Side-chain substitutions in a minibinder against a ChsH2 OB-fold protein

The target is a ChsH2 C-terminal OB-fold domain-containing protein from Eubacteriales, with the sequence: MTKVLKVELPFDLRTSYDNNIFFETAHNEKKFILPYCNSCNQYYWPAGFICQHCGSKDVEWREASGRGKLYSFVEGRFAFHPAIKEYLPIAICTVDLDEGPRVFGRLVNYDDIEKVPYDVPVNLVWLEDEAKGITITGWELEANTEDK

The starting design is a 71-residue minibinder: GGLFERLFPVKLRPDNPLYALAREAKRLSEEHERRGEREKAEEVLERFGYLLYEAAVEQVFDPEEAIRQLQ

In silico complex, binder last:
């Protein structure tokens, strides 16, 4: 079950024709979907109407697990806009999904960035701003989840 | 350390697409600091922070374009 955290986000979400459905599905259904190529039988990212691996147009969106390994991360402590100041620090990460693709997201639910290890299991956490009607991806260390 | 290290604790590995952006942001901001151009160094770091946030939120990241935007 994918956790949903209610948050305030400083900006509206900018989407493209290629990835609009990813964000709509995340917000409206809380489902993590990825593009899948039926010709070479693998997930790919970023989104697009053509498989970036083989060039096939035989692609579709499929639900994915929301699980992966934390690859790299950076903690930002500097406000690039006045609206972001109250939300600092904000950590950004890349995650190698169990399905194969590497994706970006926010790293959440950690105590000290200096103690966060590479290559550990992470799980998707939805970061939802109800007022703006948007939902984005967060990732938390599996070791930090409470088993209740 | 300099402004970059204090404001952006970085745990990026060299093969991460964000690594090149971070390295360039550090280089440019340090160059400005050496010239006594504190304000310009901070502008580089503002653009870097924005680009990191944009990548995480919007899931689109082109390293070459992002580096051009630092300048």
């Amino acid at each position: 079950m994918t956790k949903v955290l209610k948050v305030e986000l400083p900006f509206d979400l900018r989407t493209s024709y290629d990835n609009n459905i990813f964000f709509e599905t995340a917000h409206n259904e809380k489902k993590f979907i990825l593009p899948y190529c039926n010709s070479c039988n693998q997930y790919y990212w970023p989104a697009g109407f053509i498989c970036q691996h083989c060039g096939s147009k035989d692609v579709e969106w499929r639900e994915a697990s929301g699980r992966g390994k934390l690859y790299s991360f950076v903690e930002g402590r500097f406000a690039f806009h006045p609206a972001i100041k109250e939300y600092l620090p904000i950590a950004i990460c890349t995650v190698d999904l169990d399905e194969g693709p590497r994706v970006f997201g926010r790293l959440v639910n950690y105590d000290d960035i200096e103690k966060v290890p590479y290559d550990v299991p992470v799980n998707l956490v939805w970061l939802e701003d109800e007022a703006k009607g948007i939902t984005i991806t967060g990732w938390e260390l599996e070791a930090n989840t409470e088993d209740k | 350390g300099g402004l970059f290290e204090r404001l952006f604790p970085v745990k990026l590995r060299p093969d991460n697409p964000l690594y090149a952006l971070a390295r360039e942001a550090k280089r440019l901001s340090e160059e400005h600091e050496r010239r006594g151009e504190r304000e310009k160094a901070e502008e580089v770091l503002e653009r870097f922070g924005y680009l990191l946030y944009e990548a995480a939120v919007e899931q689109v990241f082109d390293p070459e374009e992002a580096i051009r935007q630092l300048q």

The site is a largely hydrophobic sheet surface and its bordering loops. A short binder strand pairs with the target backbone from Phe73 to Arg77, and the following loop passes target Tyr71, Ser72 and Thr94. The binder's third helix runs from target Phe78 and Phe80 across Ile92 to Phe104, where binder Gln59 sits just beyond its end.

All structures and outcomes here come from computational prediction, without measurement, and real binding may differ. Each candidate carries substitutions in the binder and is compared with the current lead, initially the starting design.

The first candidate combines Lys11 to Asn, Leu12 to Asp and Leu45 to Phe, and the modelled interaction is essentially unchanged. Asn11 preserves the backbone pairing with target Phe73, and Phe45 rests on target Phe78 as leucine does. Asp12 gives up contact with target Ser72 and Phe73 at no evident net cost.

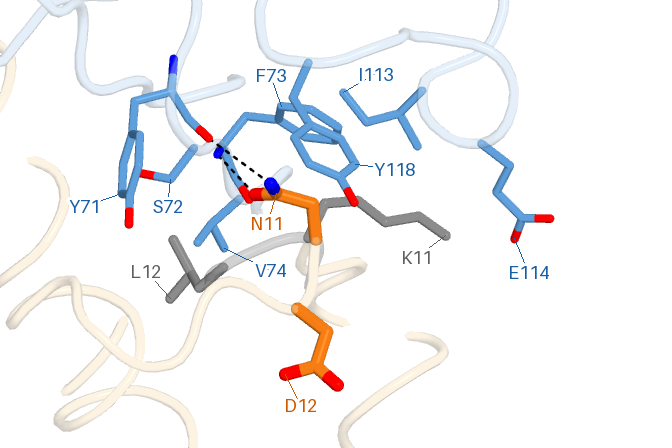
Lys11 to Asn and Leu12 to Asp near target Ser72, Phe73 and Tyr118, with old side chains gray, new ones orange and target residues blue. The close-ups each come from a single predicted structure, whose polar contacts are dashed; the text goes by what most predictions agree on, which may be fewer bonds.

With Arg6 to Tyr and Ala55 to Gly, the modelled interaction gets weaker. The Tyr6 backbone gains a hydrogen bond to target Arg77, but position 55 almost loses touch with target Phe104. Removing the alanine methyl may cost both packing and helix stability, although its effect is not isolated.

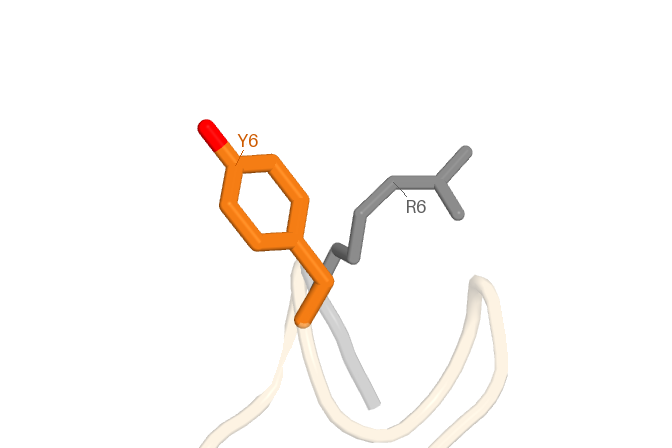
Arg6 to Tyr, with no target residue near enough to appear.

Lys11 to Ile, Asn16 to Leu and Gln59 to Tyr make the modelled interaction much weaker. Each position loses a hydrogen bond to the target: 11 to the Phe73 backbone, 16 to Thr94 and 59 to the Phe104 backbone. New contacts, including Tyr59 against target Phe22, apparently cannot replace these polar anchors.

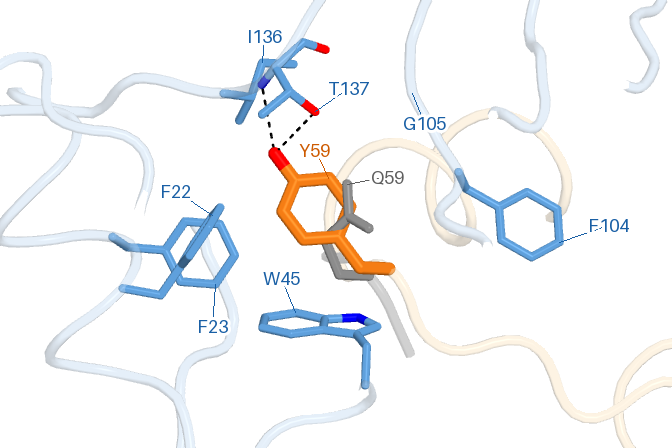
Gln59 to Tyr among target Phe22, Trp45, Phe104 and Thr137.

In the third helix, Leu52 to Phe and Tyr53 to Phe weaken the modelled interaction. Phe52 trades target Val74 for Gly76 and Ile92, while Phe53 keeps most of the tyrosine's neighbours but loses target Ile84. A ring at 52 may fit poorly against the sheet.

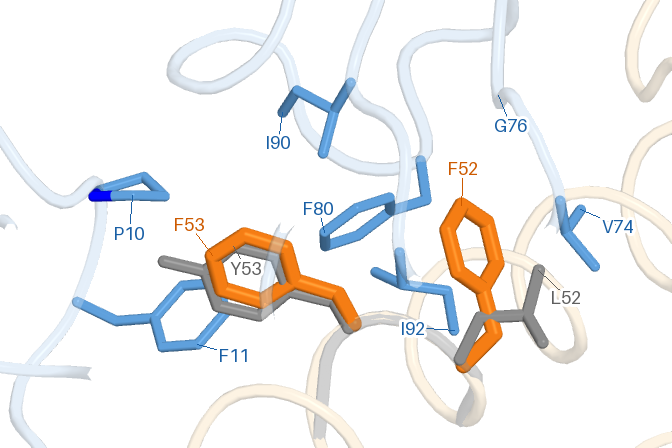
Leu52 to Phe and Tyr53 to Phe beside target Phe11, Val74, Phe80 and Ile92.

Leu7 to Phe, Ala56 to Met and Glu58 to Gln leave the modelled interaction about as strong as before. Phe7 adds packing against target Arg77, and Met56 reaches target Ile90 and Arg106. Gln58 forfeits the salt bridge to target Arg14 but still bonds to its backbone. These changes may be minor or may cancel.

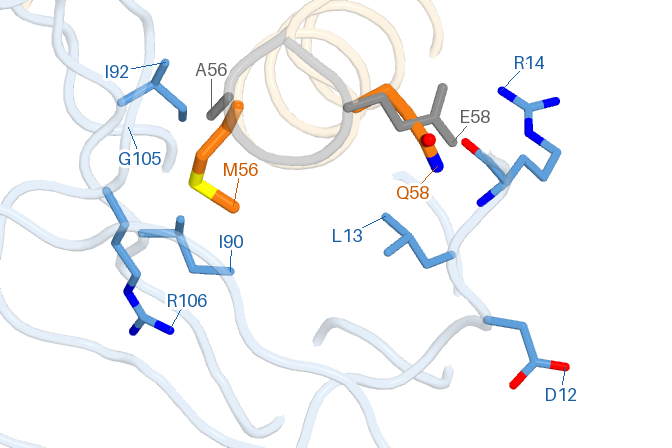
Ala56 to Met and Glu58 to Gln with target Arg14, Ile90, Ile92 and Arg106.

Combining Lys11 to Tyr, Ala56 to Lys and Glu58 to Ala gives a weaker modelled interaction. Tyr11 maintains the strand pairing, but Lys56 brings a positive charge close to target Arg106, and Ala58 loses hold of target Arg14. Repulsion and the lost contacts are both plausible causes.

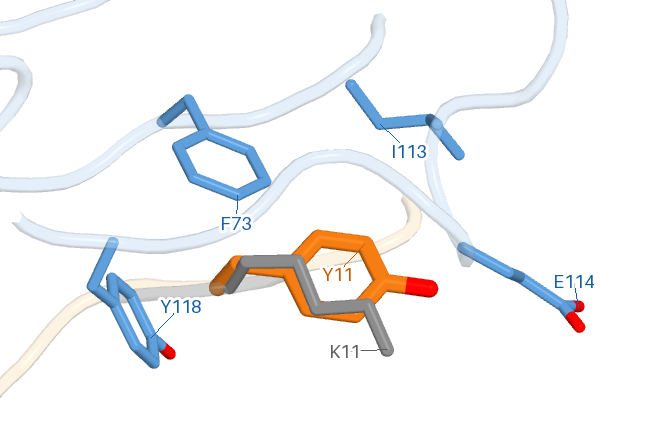
Lys11 to Tyr beside target Phe73, Ile113, Glu114 and Tyr118.

When Leu18 to Lys accompanies Gln59 to Leu, the modelled interaction becomes far weaker. The binder cannot be placed reliably, so its new contacts are unknown. Both original residues lie against target Phe104, and the pair may fail by bringing charge to that hydrophobic patch while removing the glutamine's hydrogen bonds.

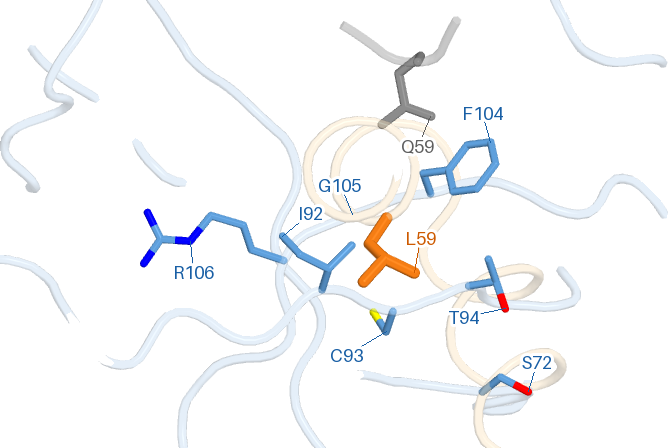
Gln59 to Leu, superimposed on the current lead's pose, near target Ile92, Thr94 and Phe104.

With Leu7 to Tyr, Pro9 to Tyr and Tyr53 to Phe, the modelled interaction gets stronger. Both new tyrosines retain the backbone pairing, and Tyr9 reaches target Glu114. Phe53 exchanges target Ile84 for Leu9 in a nonpolar patch suited to its ring. Credit cannot be divided, though the result makes Phe52 the likelier cause of the earlier loss involving Phe53. This candidate becomes the current lead, carrying all three substitutions forward.

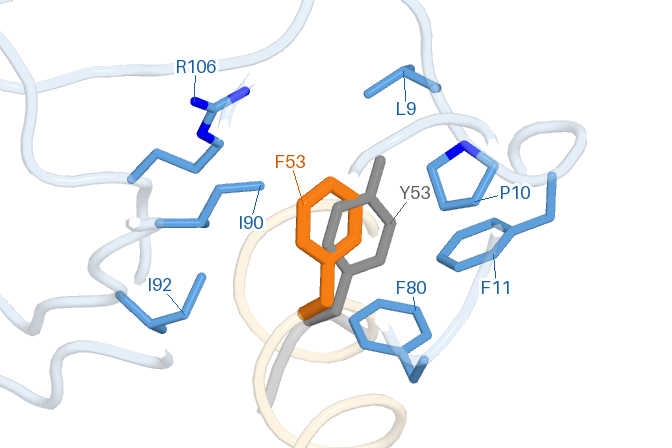
Tyr53 to Phe among target Leu9, Pro10, Phe11, Phe80 and Ile90.

Arg13 to Lys together with Ala55 to Leu weakens the modelled interaction sharply. Lys13 keeps the salt bridge to target Asp119 but loses hydrogen bonds to target Tyr71 and Ser72. Leu55 still meets target Phe104, while binder Pro17 no longer does. The bulkier leucine may be displacing the binder.

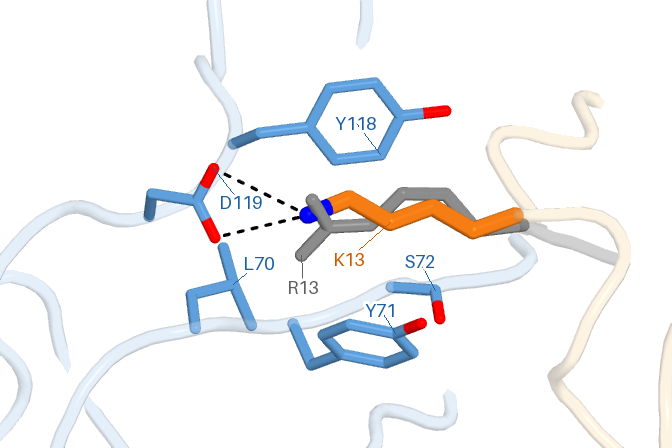
Arg13 to Lys near target Tyr71, Ser72, Tyr118 and Asp119.

Pairing Asn16 to Asp with Gly49 to Phe strengthens the modelled interaction. In the loop, Asp16 keeps the hydrogen bond to target Thr94 and adds one to Ser72, as befits a carboxylate between hydroxyl groups. In the helix, where glycine only grazes target Phe80, Phe49 covers target Gly76, Leu88 and Ile90. Either could explain the gain, and both enter the current lead.

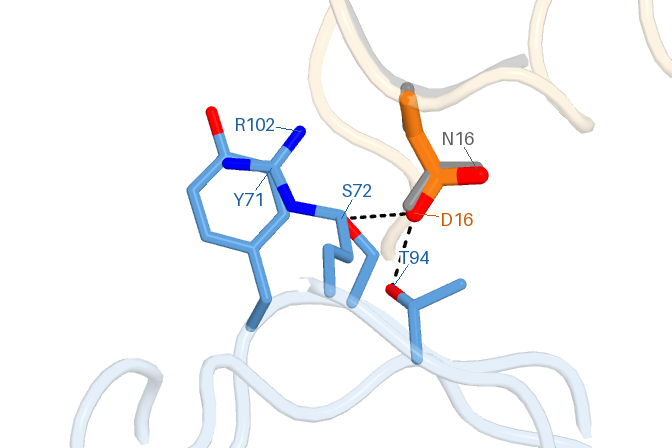
Asn16 to Asp with target Tyr71, Ser72, Thr94 and Arg102.

After Phe8 to Ile, Glu46 to Asn and Leu52 to Ile, the modelled interaction holds steady. Ile8 largely withdraws from target Val74 and Gly76, though binder Phe48 now meets that valine and may compensate. Asn46 exchanges a hydrogen bond to target His81 for packing against Phe78, and Ile52 keeps the leucine's partners.

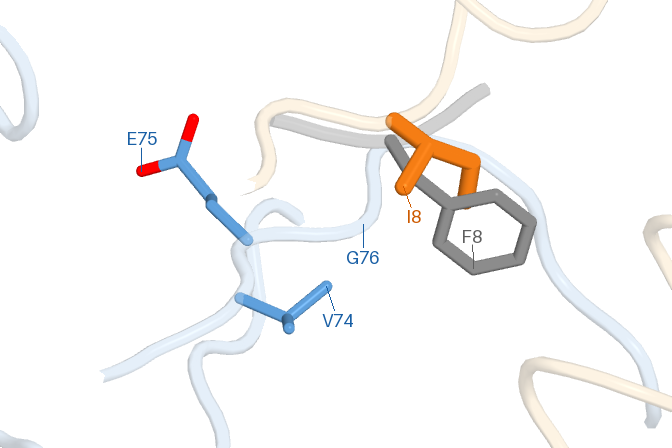
Phe8 to Ile beside target Val74, Glu75 and Gly76.

Leu18 to Phe, Leu52 to Ala and Glu58 to His make little difference to the modelled interaction. Phe18 extends from target Phe104 to Ile92 and Thr94. His58 settles against target Phe11, Leu13 and Arg14, whereas the current lead's glutamate makes scarcely any contact. These additions may offset the packing Ala52 loses at target Val74 and Ile92.

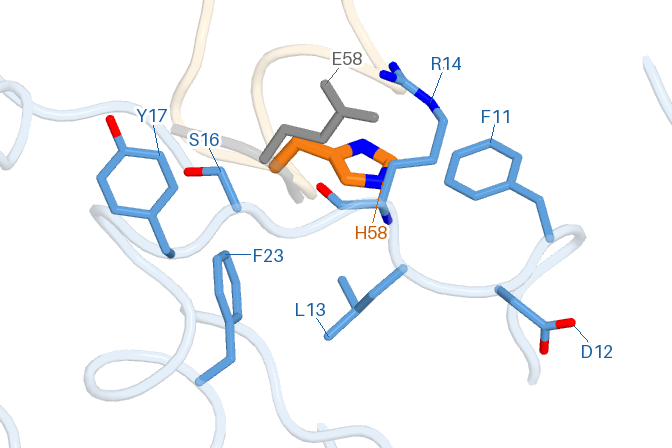
Glu58 to His near target Phe11, Leu13, Arg14 and Ser16.

With Phe8 to Trp and Asp16 to Glu, the modelled interaction is weaker. Trp8 stays on the target strand and adds contact with Glu75. Glu16 gains a salt bridge to target Arg102 but loses the hydrogen bond to Ser72, suggesting that side-chain length matters here as well as charge. The larger ring at 8 may also contribute.

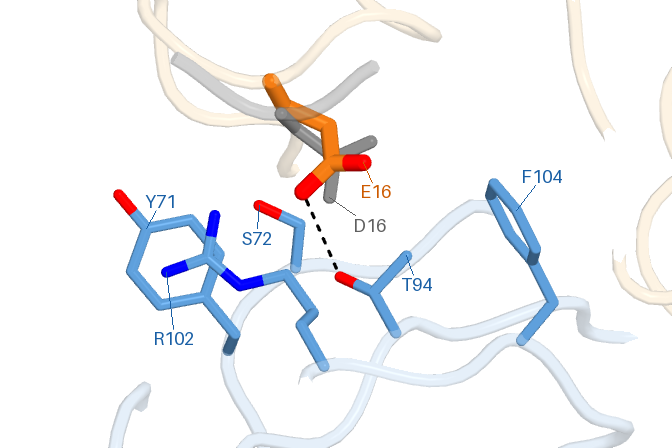
Asp16 to Glu among target Tyr71, Ser72, Thr94 and Arg102.

Lys11 to Arg, Phe53 to Met and Ala56 to Leu yield a modelled interaction of similar strength. Arg11 adds hydrogen bonds to target Val116 and Tyr118, and Leu56 reaches target Arg106 and Ile136. Met53 stays on target Phe11 but shifts from Leu9, Pro10 and Leu13 to Ile90 and Ile92, exchanging one nonpolar surface for another.

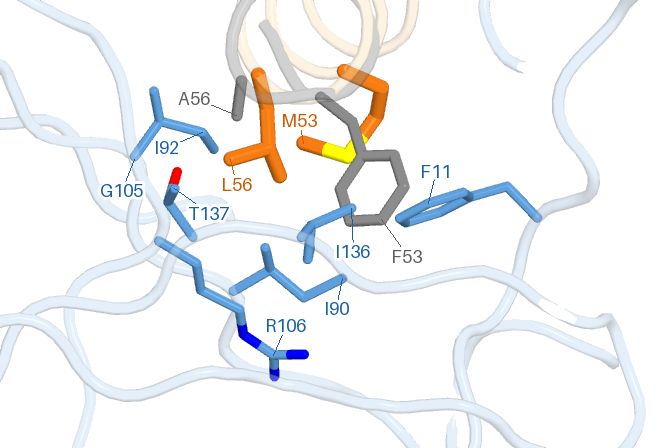
Phe53 to Met and Ala56 to Leu with target Phe11, Ile90, Ile92 and Arg106.

Leu12 to Phe and Gln59 to Tyr weaken the modelled interaction. Phe12 keeps the same partners as leucine. Tyr59 still bonds to target Trp45 and Thr137 but loses both packing and the backbone hydrogen bond at Phe104. That bond also disappears in the earlier Tyr59 candidate, which points to a role for the glutamine amide.

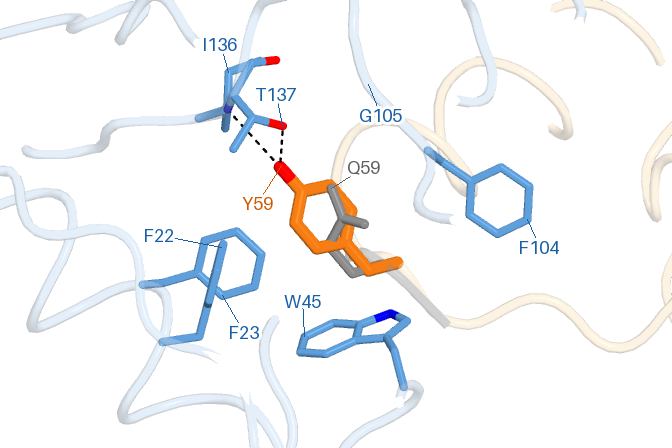
Gln59 to Tyr beside target Phe22, Trp45, Phe104 and Thr137.

Under Arg6 to Asp, Tyr9 to Trp and Glu46 to Asp, the modelled interaction stays level. Position 6 remains peripheral despite the charge reversal, and Trp9 reproduces the tyrosine's contacts. Asp46 bonds to the backbone of target Phe80 and His81, the residues against which glutamate rests.

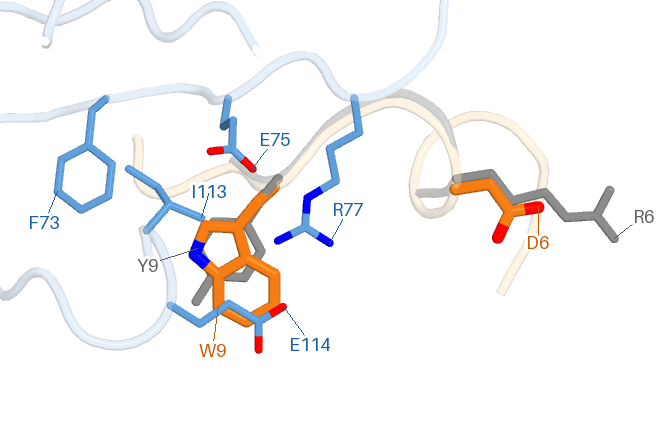
Tyr9 to Trp and Arg6 to Asp with target Glu75, Arg77, Ile113 and Glu114.

Arg13 to Lys with Leu18 to Ile brings no appreciable change in the modelled interaction. Lys13 loses the hydrogen bond to target Tyr71 but retains its links to Ser72 and Asp119, while Ile18 touches target Thr94 as well as Phe104. Tolerance of lysine here implicates Leu55 in the earlier sharp loss, although the surrounding sequences differ.

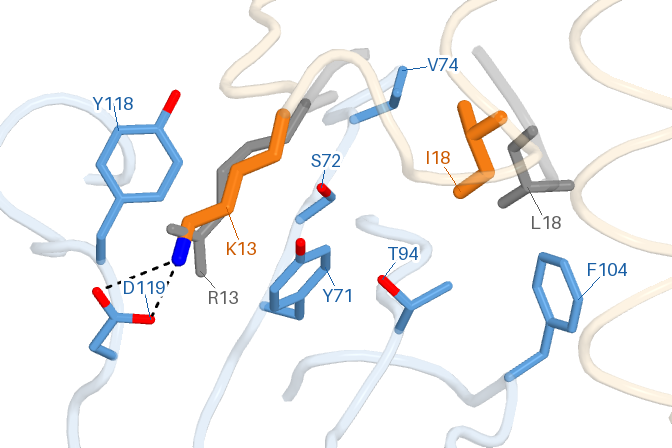
Arg13 to Lys and Leu18 to Ile near target Tyr71, Thr94, Phe104 and Asp119.

The best design overall carries Leu7 to Tyr, Pro9 to Tyr, Asn16 to Asp, Gly49 to Phe and Tyr53 to Phe. Its modelled interaction is much stronger than that of the starting design, and its interface is predicted with confidence. Its sequence is: GGLFERYFYVKLRPDDPLYALAREAKRLSEEHERRGEREKAEEVLERFFYLLFEAAVEQVFDPEEAIRQLQ

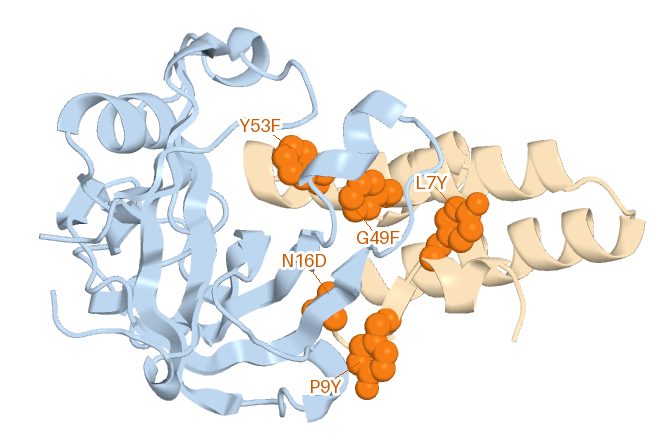
The whole final complex, with the target pale blue, the binder pale orange and side chains that differ from the start as orange spheres.

Because every candidate carries several substitutions, preferences at single positions remain inferences. The predictions favour a binder whose backbone at positions 7, 9 and 11 pairs with target Arg77, Glu75 and Phe73, with aromatic side chains at 7 and 9 and some freedom at 11. The preferred polar anchors are a positive residue at 13 facing target Asp119, a short carboxylate at 16 between target Ser72 and Thr94, and glutamine at 59 bonding to target Thr137 and the Phe104 backbone.

Between these anchors, the predictions favour hydrophobic coverage: phenylalanine at 49 over target Leu88 and Ile90, phenylalanine or methionine at 53 against target Phe11, and a nonpolar residue at 18 with alanine at 55 around target Phe104. In the binder, they argue against replacing Gln59, and against leucine or glutamate at 16, lysine at 18 or 56, phenylalanine at 52, and glycine or leucine at 55.